# Changing a nanobody against CcdB, step by step

The target is the toxin CcdB from Sphingomonadales. The site spans several strands, a loop and the tail of the chain, mixing greasy side chains with charged ones.

Target: MAQFDVFRLDADTMVVDVQSDFHEGLRSRLTVPVQEVDVAGHRAKTRLNPIVVMNGQNFVVMTEWAASVPDGLLRQPVGSLADHRDVIIGAFDMLLTGF

Starting nanobody: QVQLQESGGGLVQAGSSLRLACAATGSPVSKMTVGWYRQAPGKQRGMVAIIMAIGLIGYADSVKGRFTISRDNAKNTVYLQMNSLKPEDTATYYCHAGIFLISGDTAKFYLYWGQGTQVTVSS

Modelled complex:
């Protein structure tokens, strides 16, 4: 389990693990939902909600919906967004310091 | 199942105020992040204001100082108070909410949109 691993929690729910690996001893991890862009025209690309690519598909990072998920639900990642680290952390900077 | 219903839109003159309401059913708004988004013709839908379950509030730069988001847990409703309205605030305003539900060995993120309410500001 590494920071920026992506997990499918059920058929309609995918999350990216954004918690630093420094905190691996915790029993839960901070996650952010990612959602496939079905209708790219419904949501503007923004710094808060960047569009990222994983496995040839586009996802919206839903930064303001971040939530803690128990470790037991984060098994067998389906991919990684580590290549988009700076964009994802930039979205958190915007959320935490100003819109 | 969460449902969101917006109300309070209308046609007003520039400089007027409106108060939008987003009434939720199916889950307490205190457990949700709830936001107002707007879409003008020919533009993409953009965030206006959000209130997180923990109470953190954010605003788009274009509305700071004029709009106020608030939450009434007893009425299960999120409000957007819009003051000093300008013609460029003309849009369809949507309530948008997200919630994680953890039930035993599952966690599921749900997203909901309301139907939208029209705000038209004439000069």
């Amino acid at each position: 389990m590494a920071q920026f691993d992506v997990f499918r929690l059920d058929a309609d729910t995918m999350v990216v693990d954004v918690q630093s690996d420094f905190h691996e001893g915790l029993r839960s991890r901070l996650t952010v939902p990612v959602q496939e862009v079905d209708v790219a025209g419904h949501r503007a690309k923004t710094r808060l909600n960047p569009i990222v690519v994983m496995n040839g598909q586009n996802f919206v990072v839903m930064t303001e919906w971040a939530a803690s998920v128990p470790d037991g639900l984060l098994r067998q990642p389906v991919g990684s967004l580590a290549d988009h680290r700076d964009v994802i952390i930039g979205a958190f900077d915007m959320l935490l310091t100003g819109f | 199942q969460v449902q969101l219903q917006e109300s309070g839109g209308g046609l007003v003159q520039a400089g007027s105020s409106l108060r939008l309401a987003c009434a939720a059913t199916g889950s307490p708004v205190s457990k949700m992040t709830v936001g107002w988004y707007r879409q003008a013709p020919g533009k993409q839908r953009g965030m206006v204001a959000i209130i997180m379950a923990i109470g953190l509030i954010g605003y788009a730069d274009s509305v700071k100082g004029r709009f106020t988001i608030s939450r009434d847990n007893a009425k299960n409703t999120v409000y957007l108070q819009m003051n000093s309205l300008k013609p460029e605030d003309t849009a369809t305003y949507y309530c948008h909410a997200g919630i994680f539900l953890i039930s035993g060995d599952t966690a599921k993120f749900y997203l909901y949109w309301g139907q939208g309410t029209q705000v038209t500001v004439s000069s």

Nothing here is measured: structures and outcomes alike come from computed predictions. Numbering is sequential along each chain, rather than by an antibody scheme. Each step modifies the working design, the best binder so far. Substitutions are always in the binder, and the residues they touch are the target's.

## Val34Ile + Ile102Glu + Leu111Glu

Q: In CDR1, Val34 grazes Trp65. In CDR3, Ile102 packs against Pro70, and Leu111 against Met62 and Trp65. Do these substitutions hurt binding?

A: Yes, predicted binding suffers, and no reliable pose emerges. Putting charges into greasy contacts is probably costly, though the individual effects cannot be separated.

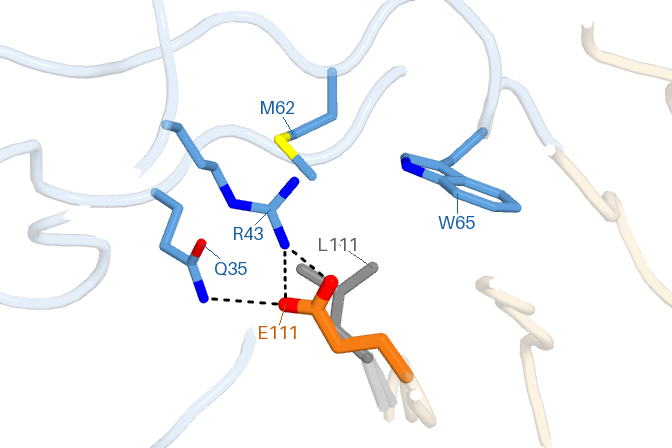
Leu111Glu near Gln35, Arg43, Met62 and Trp65, with the old side chain gray, the new one orange and target residues blue. Dashes in these pictures mark polar contacts in a single prediction; a bond that most other predictions lack is treated as absent in the text.

## Thr33Val + Tyr59Phe

Q: Thr33 rests on Glu64 and Trp65, while Tyr59 in CDR2 brushes Phe99. Does this variant retain, exceed or fall short of the working design's binding?

A: It is predicted to exceed it and becomes the working design. Both positions keep their partners, and the binder's Tyr37 moves its hydrogen bond from the target's Glu64 to Arg43. Swapping threonine's hydroxyl for a methyl may suit the tryptophan ring.

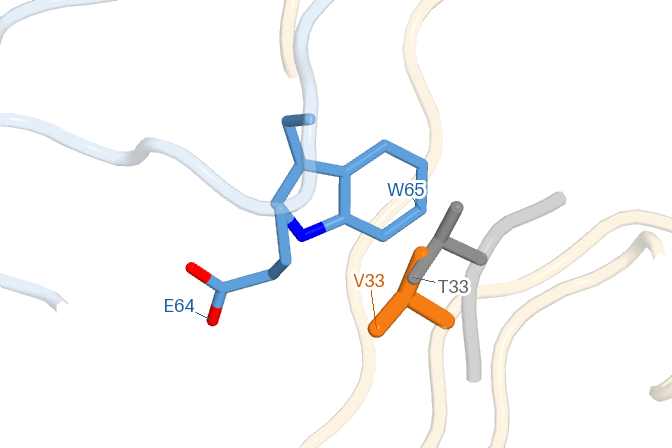
Thr33Val beside the target's Glu64 and Trp65.

## Thr106Trp + Ala107Tyr

Q: These CDR3 residues both skim Leu73, and Ala107 also skims Leu9, Asp10 and Thr13. What happens to binding?

A: Predicted binding drops sharply, with no dependable pose. The two large rings may lack room.

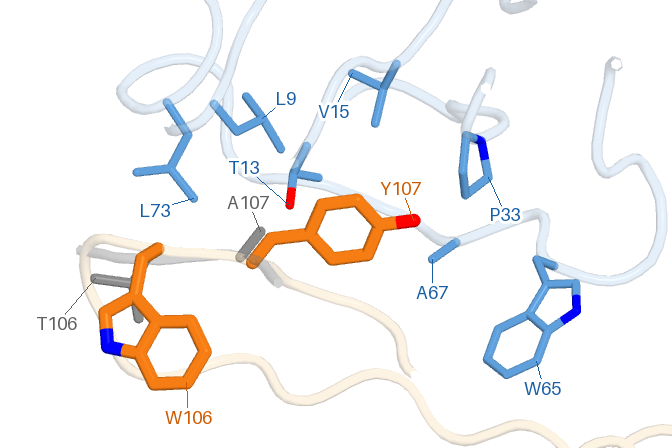
Thr106Trp + Ala107Tyr near the target's Leu9, Thr13 and Leu73.

## Gly104Gln

Q: Gly104 in CDR3 lightly touches Pro70 and Leu73. Does glutamine hurt?

A: No, it is predicted to help, and it joins the working design. Gln104 makes the same faint contacts, but the binder's Ile102 now packs against Val69. Replacing a flexible glycine may steady the loop.

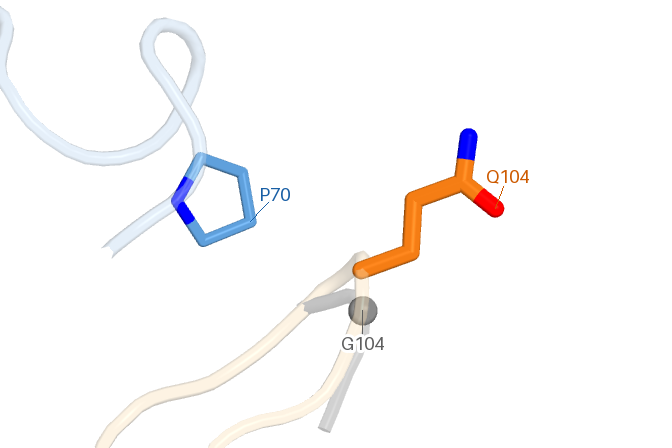
Gly104Gln beside the target's Pro70.

## Gly98Thr + Phe100Gly + Leu111Phe

Q: In CDR3, Gly98's backbone hydrogen-bonds to Trp65, Phe100 lies against Val15, Pro33, Ala67 and Val69, and Leu111 meets Gln35 and Met62. Is binding retained, exceeded or reduced?

A: Computed binding falls far short, and the pose is uncertain. Removing Phe100's ring from its hydrophobic patch is a likely cause, although it is not tested alone.

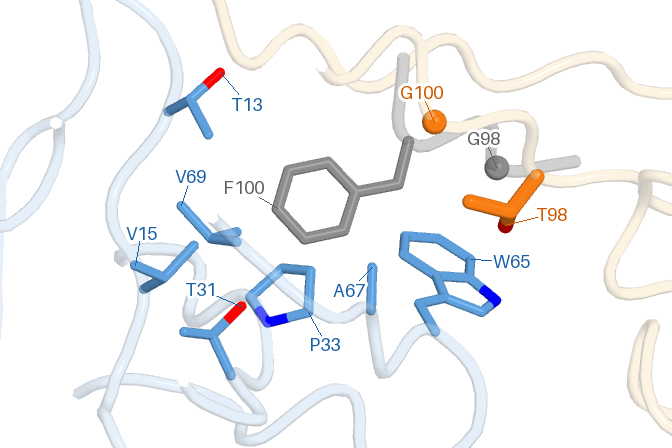
Gly98Thr + Phe100Gly near the target's Val15, Pro33, Trp65, Ala67 and Val69.

## Val33Ser

Q: Val33 sits against Glu64 and Trp65. What does serine do to binding?

A: Predicted binding decreases. Ser33 keeps only Trp65, and the binder's Tyr37 and His96 lose contacts with Arg43. In this pose, valine's extra bulk seems useful.

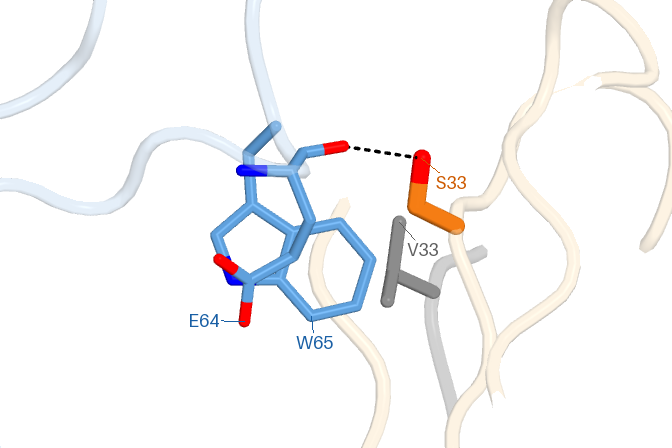
Val33Ser beside the target's Glu64 and Trp65.

## Phe59Tyr

Q: Phe59 just reaches the target's Phe99. Does restoring the hydroxyl hurt?

A: No, the prediction is essentially neutral, so Phe59 stays. The contact remains faint, which suggests that Thr33Val drove the earlier paired gain.

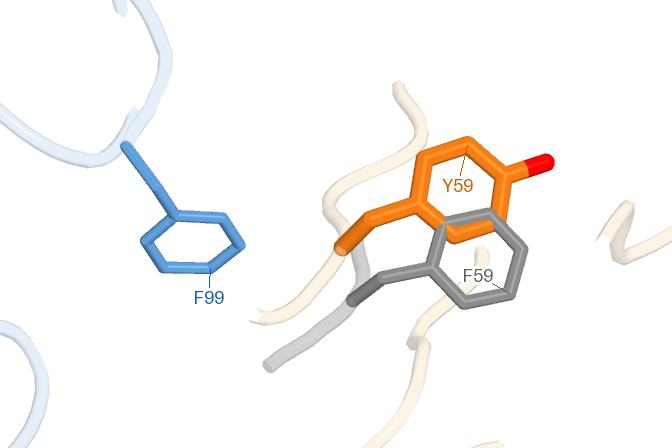
Phe59Tyr beside the target's Phe99.

## Ile102Pro

Q: Ile102 leans on Val69. Does proline match, beat or trail the working design?

A: It trails badly in predicted binding, with no trustworthy pose. Proline restricts the backbone, which may not suit CDR3 as it is currently docked.

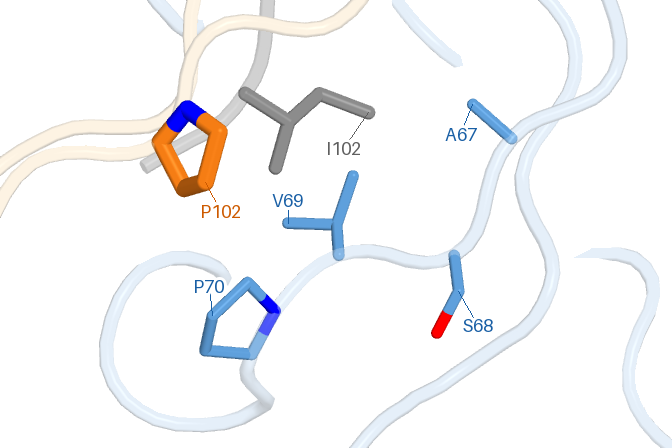
Ile102Pro near the target's Ala67, Ser68, Val69 and Pro70.

## Leu56Ile

Q: Leu56 in CDR2 grazes Leu95. What happens to binding with isoleucine?

A: Predicted binding stays put, and Leu56 is kept. Isoleucine touches Leu95 just as lightly, so branching probably matters little here.

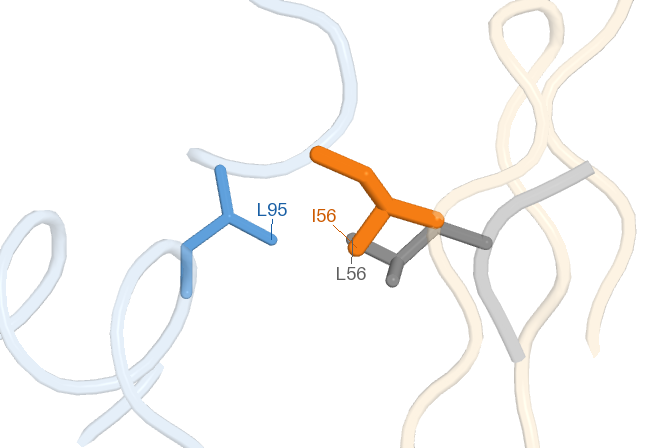
Leu56Ile beside the target's Leu95.

## Ile50Val + Met52Trp + Ile102Val

Q: In CDR2, Ile50 packs against Glu64 and Phe99, and Met52 against Glu64 and Leu95. Ile102 contacts Val69. Do these substitutions hurt?

A: Yes, predicted binding suffers greatly. Trp52 adds a hydrogen bond to Glu64's backbone, and Val102 touches Val69 and Pro70. But Val50 loses Phe99 and only brushes Glu64, while the binder's Lys64 loses its hydrogen bond to Phe99's backbone. A looser hold on the target's tail may outweigh the gains.

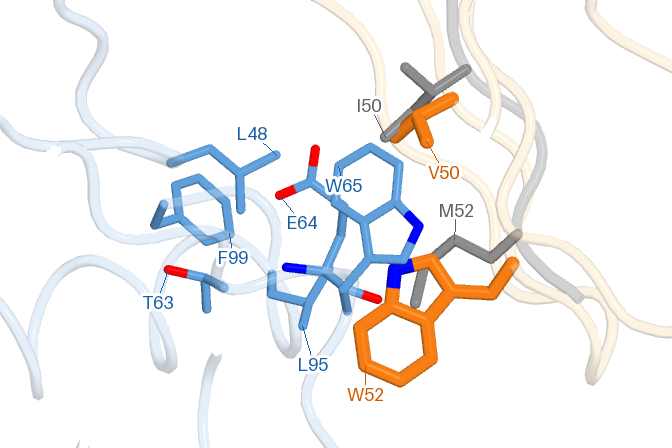
Ile50Val + Met52Trp near the target's Glu64, Trp65, Leu95 and Phe99.

## Ile102Tyr

Q: Ile102 still rests on Val69. Does tyrosine retain, exceed or fall short of the working design's binding?

A: It is predicted to fall far short, and no convincing pose appears. The ring may be too bulky for this spot.

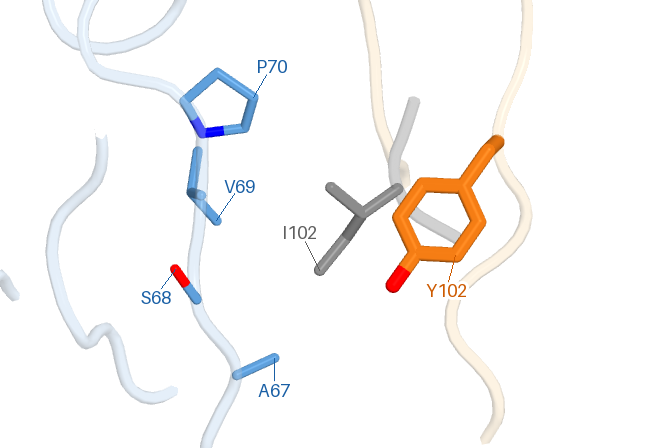
Ile102Tyr laid onto the earlier design's pose, near the target's Ala67, Ser68, Val69 and Pro70.

## Ala97Pro

Q: Ala97, at the base of CDR3, hardly touches Trp65. What does proline do?

A: Computed binding decreases steeply, leaving no reliable pose. So faint a contact cannot explain this. Proline lacks a backbone NH and may disrupt the strand that supports the loop.

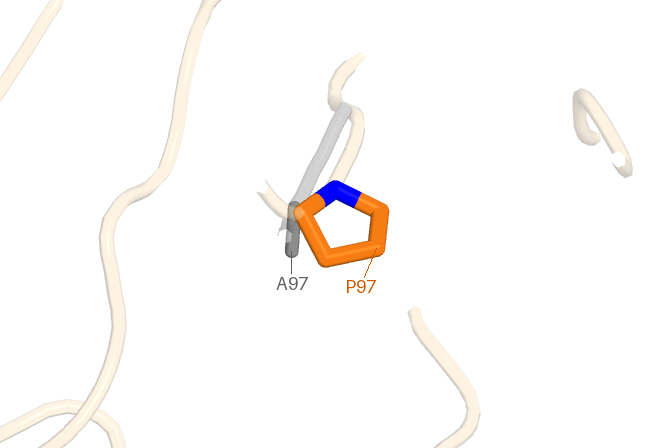
Ala97Pro laid onto the earlier design's pose, with no target residue close enough to draw.

## Phe100His + Ser103Gly + Ala107Phe

Q: Phe100 covers Val15, Pro33, Ala67 and Val69. Ser103 skims Pro70 and Leu73, and Ala107 now packs against Leu9. Does this combination hurt?

A: Yes, predicted binding suffers heavily, and the pose is unresolved. A polar ring on the greasy patch, a looser loop or crowding at 107 could each contribute.

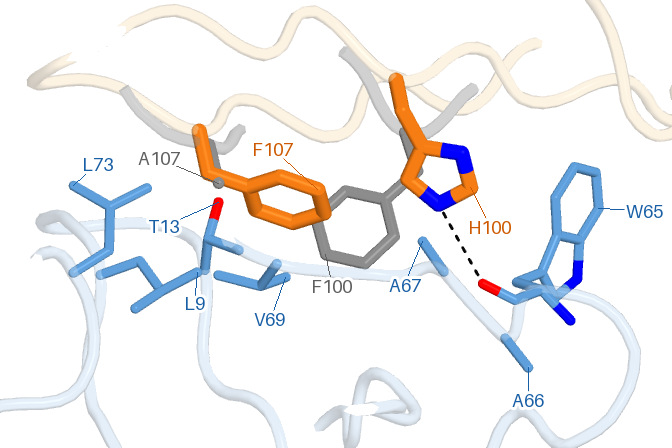
Phe100His + Ala107Phe near the target's Leu9, Ala67, Val69 and Leu73.

## Gly98Thr

Q: Gly98 hydrogen-bonds to Trp65 through its backbone. Does threonine alone retain, exceed or fall short of the working design's binding?

A: It is predicted to retain it, and Gly98 stays. Thr98 also hydrogen-bonds to Trp65. The binder's Ile99 and Phe100 gain packing on that tryptophan, while Leu111 loses Met62. This points to Phe100Gly, Leu111Phe or the combination as the source of the earlier loss.

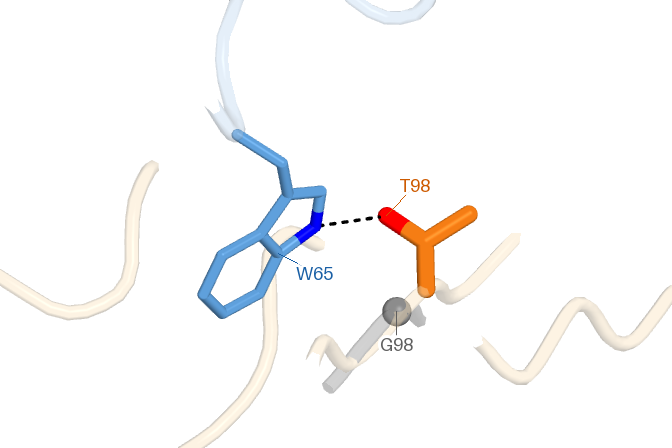
Gly98Thr beside the target's Trp65.

## Leu111Glu

Q: Leu111 lies against Gln35 and Met62. What happens to binding with glutamate alone?

A: Predicted binding decreases. Glu111 forms a salt bridge with Arg43, but leucine's packing disappears, as does that of the binder's Tyr37 on Arg43 and Ile50 on Phe99. The charge pair apparently does not repay those losses.

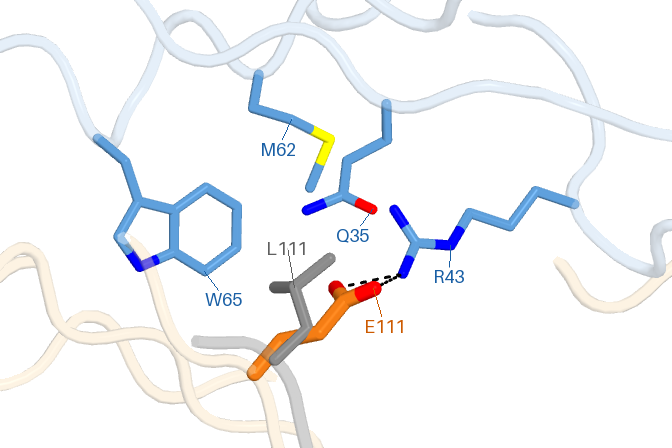
Leu111Glu near the target's Gln35, Arg43, Met62 and Trp65.

## Val33Ser + Phe59Tyr + Ile102Pro

Q: Val33 packs against Glu64 and Trp65, Phe59 brushes Phe99, and Ile102 rests on Val69. Does making these substitutions together hurt binding?

A: No, it helps greatly in the prediction, and this becomes the working design. The pose shifts. Ser33 keeps Trp65, Pro102 has no steady contact, and Tyr59 forms a backbone-to-backbone hydrogen bond with Phe99. The binder's framework residues Tyr37, Gln44 and Arg45 lose contacts with Arg43 and Ala44. Meanwhile CDR2 gains packing: Ile50 on Trp65, Met52 on Ala66 and Ile54 on Leu30.

Alone, these substitutions are predicted to be harmful or neutral. Together they seem to favor a different seating, and none can take the credit by itself.

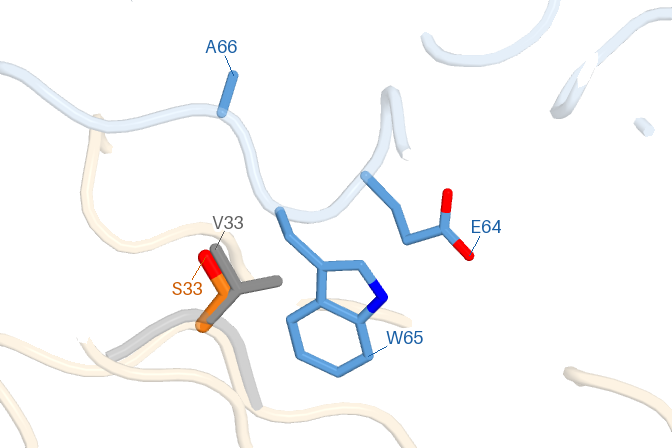
Val33Ser near the target's Glu64, Trp65 and Ala66, with the old binder laid onto the new pose.

## What the predictions favor

That combination gives the best design overall, with a confidently modelled interface and far better predicted binding than the start. Its net changes are Thr33Ser + Ile102Pro + Gly104Gln, since position 59 is back to tyrosine.

Final nanobody: QVQLQESGGGLVQAGSSLRLACAATGSPVSKMSVGWYRQAPGKQRGMVAIIMAIGLIGYADSVKGRFTISRDNAKNTVYLQMNSLKPEDTATYYCHAGIFLPSQDTAKFYLYWGQGTQVTVSS

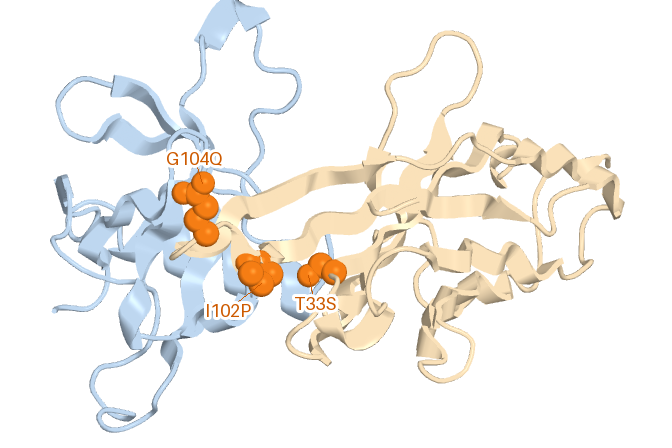
The whole final complex, with the target pale blue, the binder pale orange and side chains that differ from the start as orange spheres.

The predictions favor mostly hydrophobic cover for the target's Trp65, supplied by the binder's Ile50, Phe109 and Leu111, along with Ser33 and His96. The target's Leu9, Val15, Pro33, Ala67 and Val69 suit a nonpolar ring at binder position 100, although Phe100 is only ever replaced in combinations. Greasy CDR2 side chains at 52, 54 and 56 cover the target's Leu30, Ala66, Leu95 and Leu96, while the binder's Met47 and Ala60 meet Phe99.

Polar contacts complete the interface. The binder's Lys108 pairs with the target's Asp12, and its Tyr59, Lys64, Thr106 and Phe109 hydrogen-bond to the target's Phe99, Thr97, Leu9 and Thr13, respectively.

The predictions disfavor glutamate at 111, proline at 97, tyrosine at 102 and, less certainly, large rings at 106 and 107. Serine at 33 and proline at 102 are favored only in combination, so judge each side chain in the pose it occupies.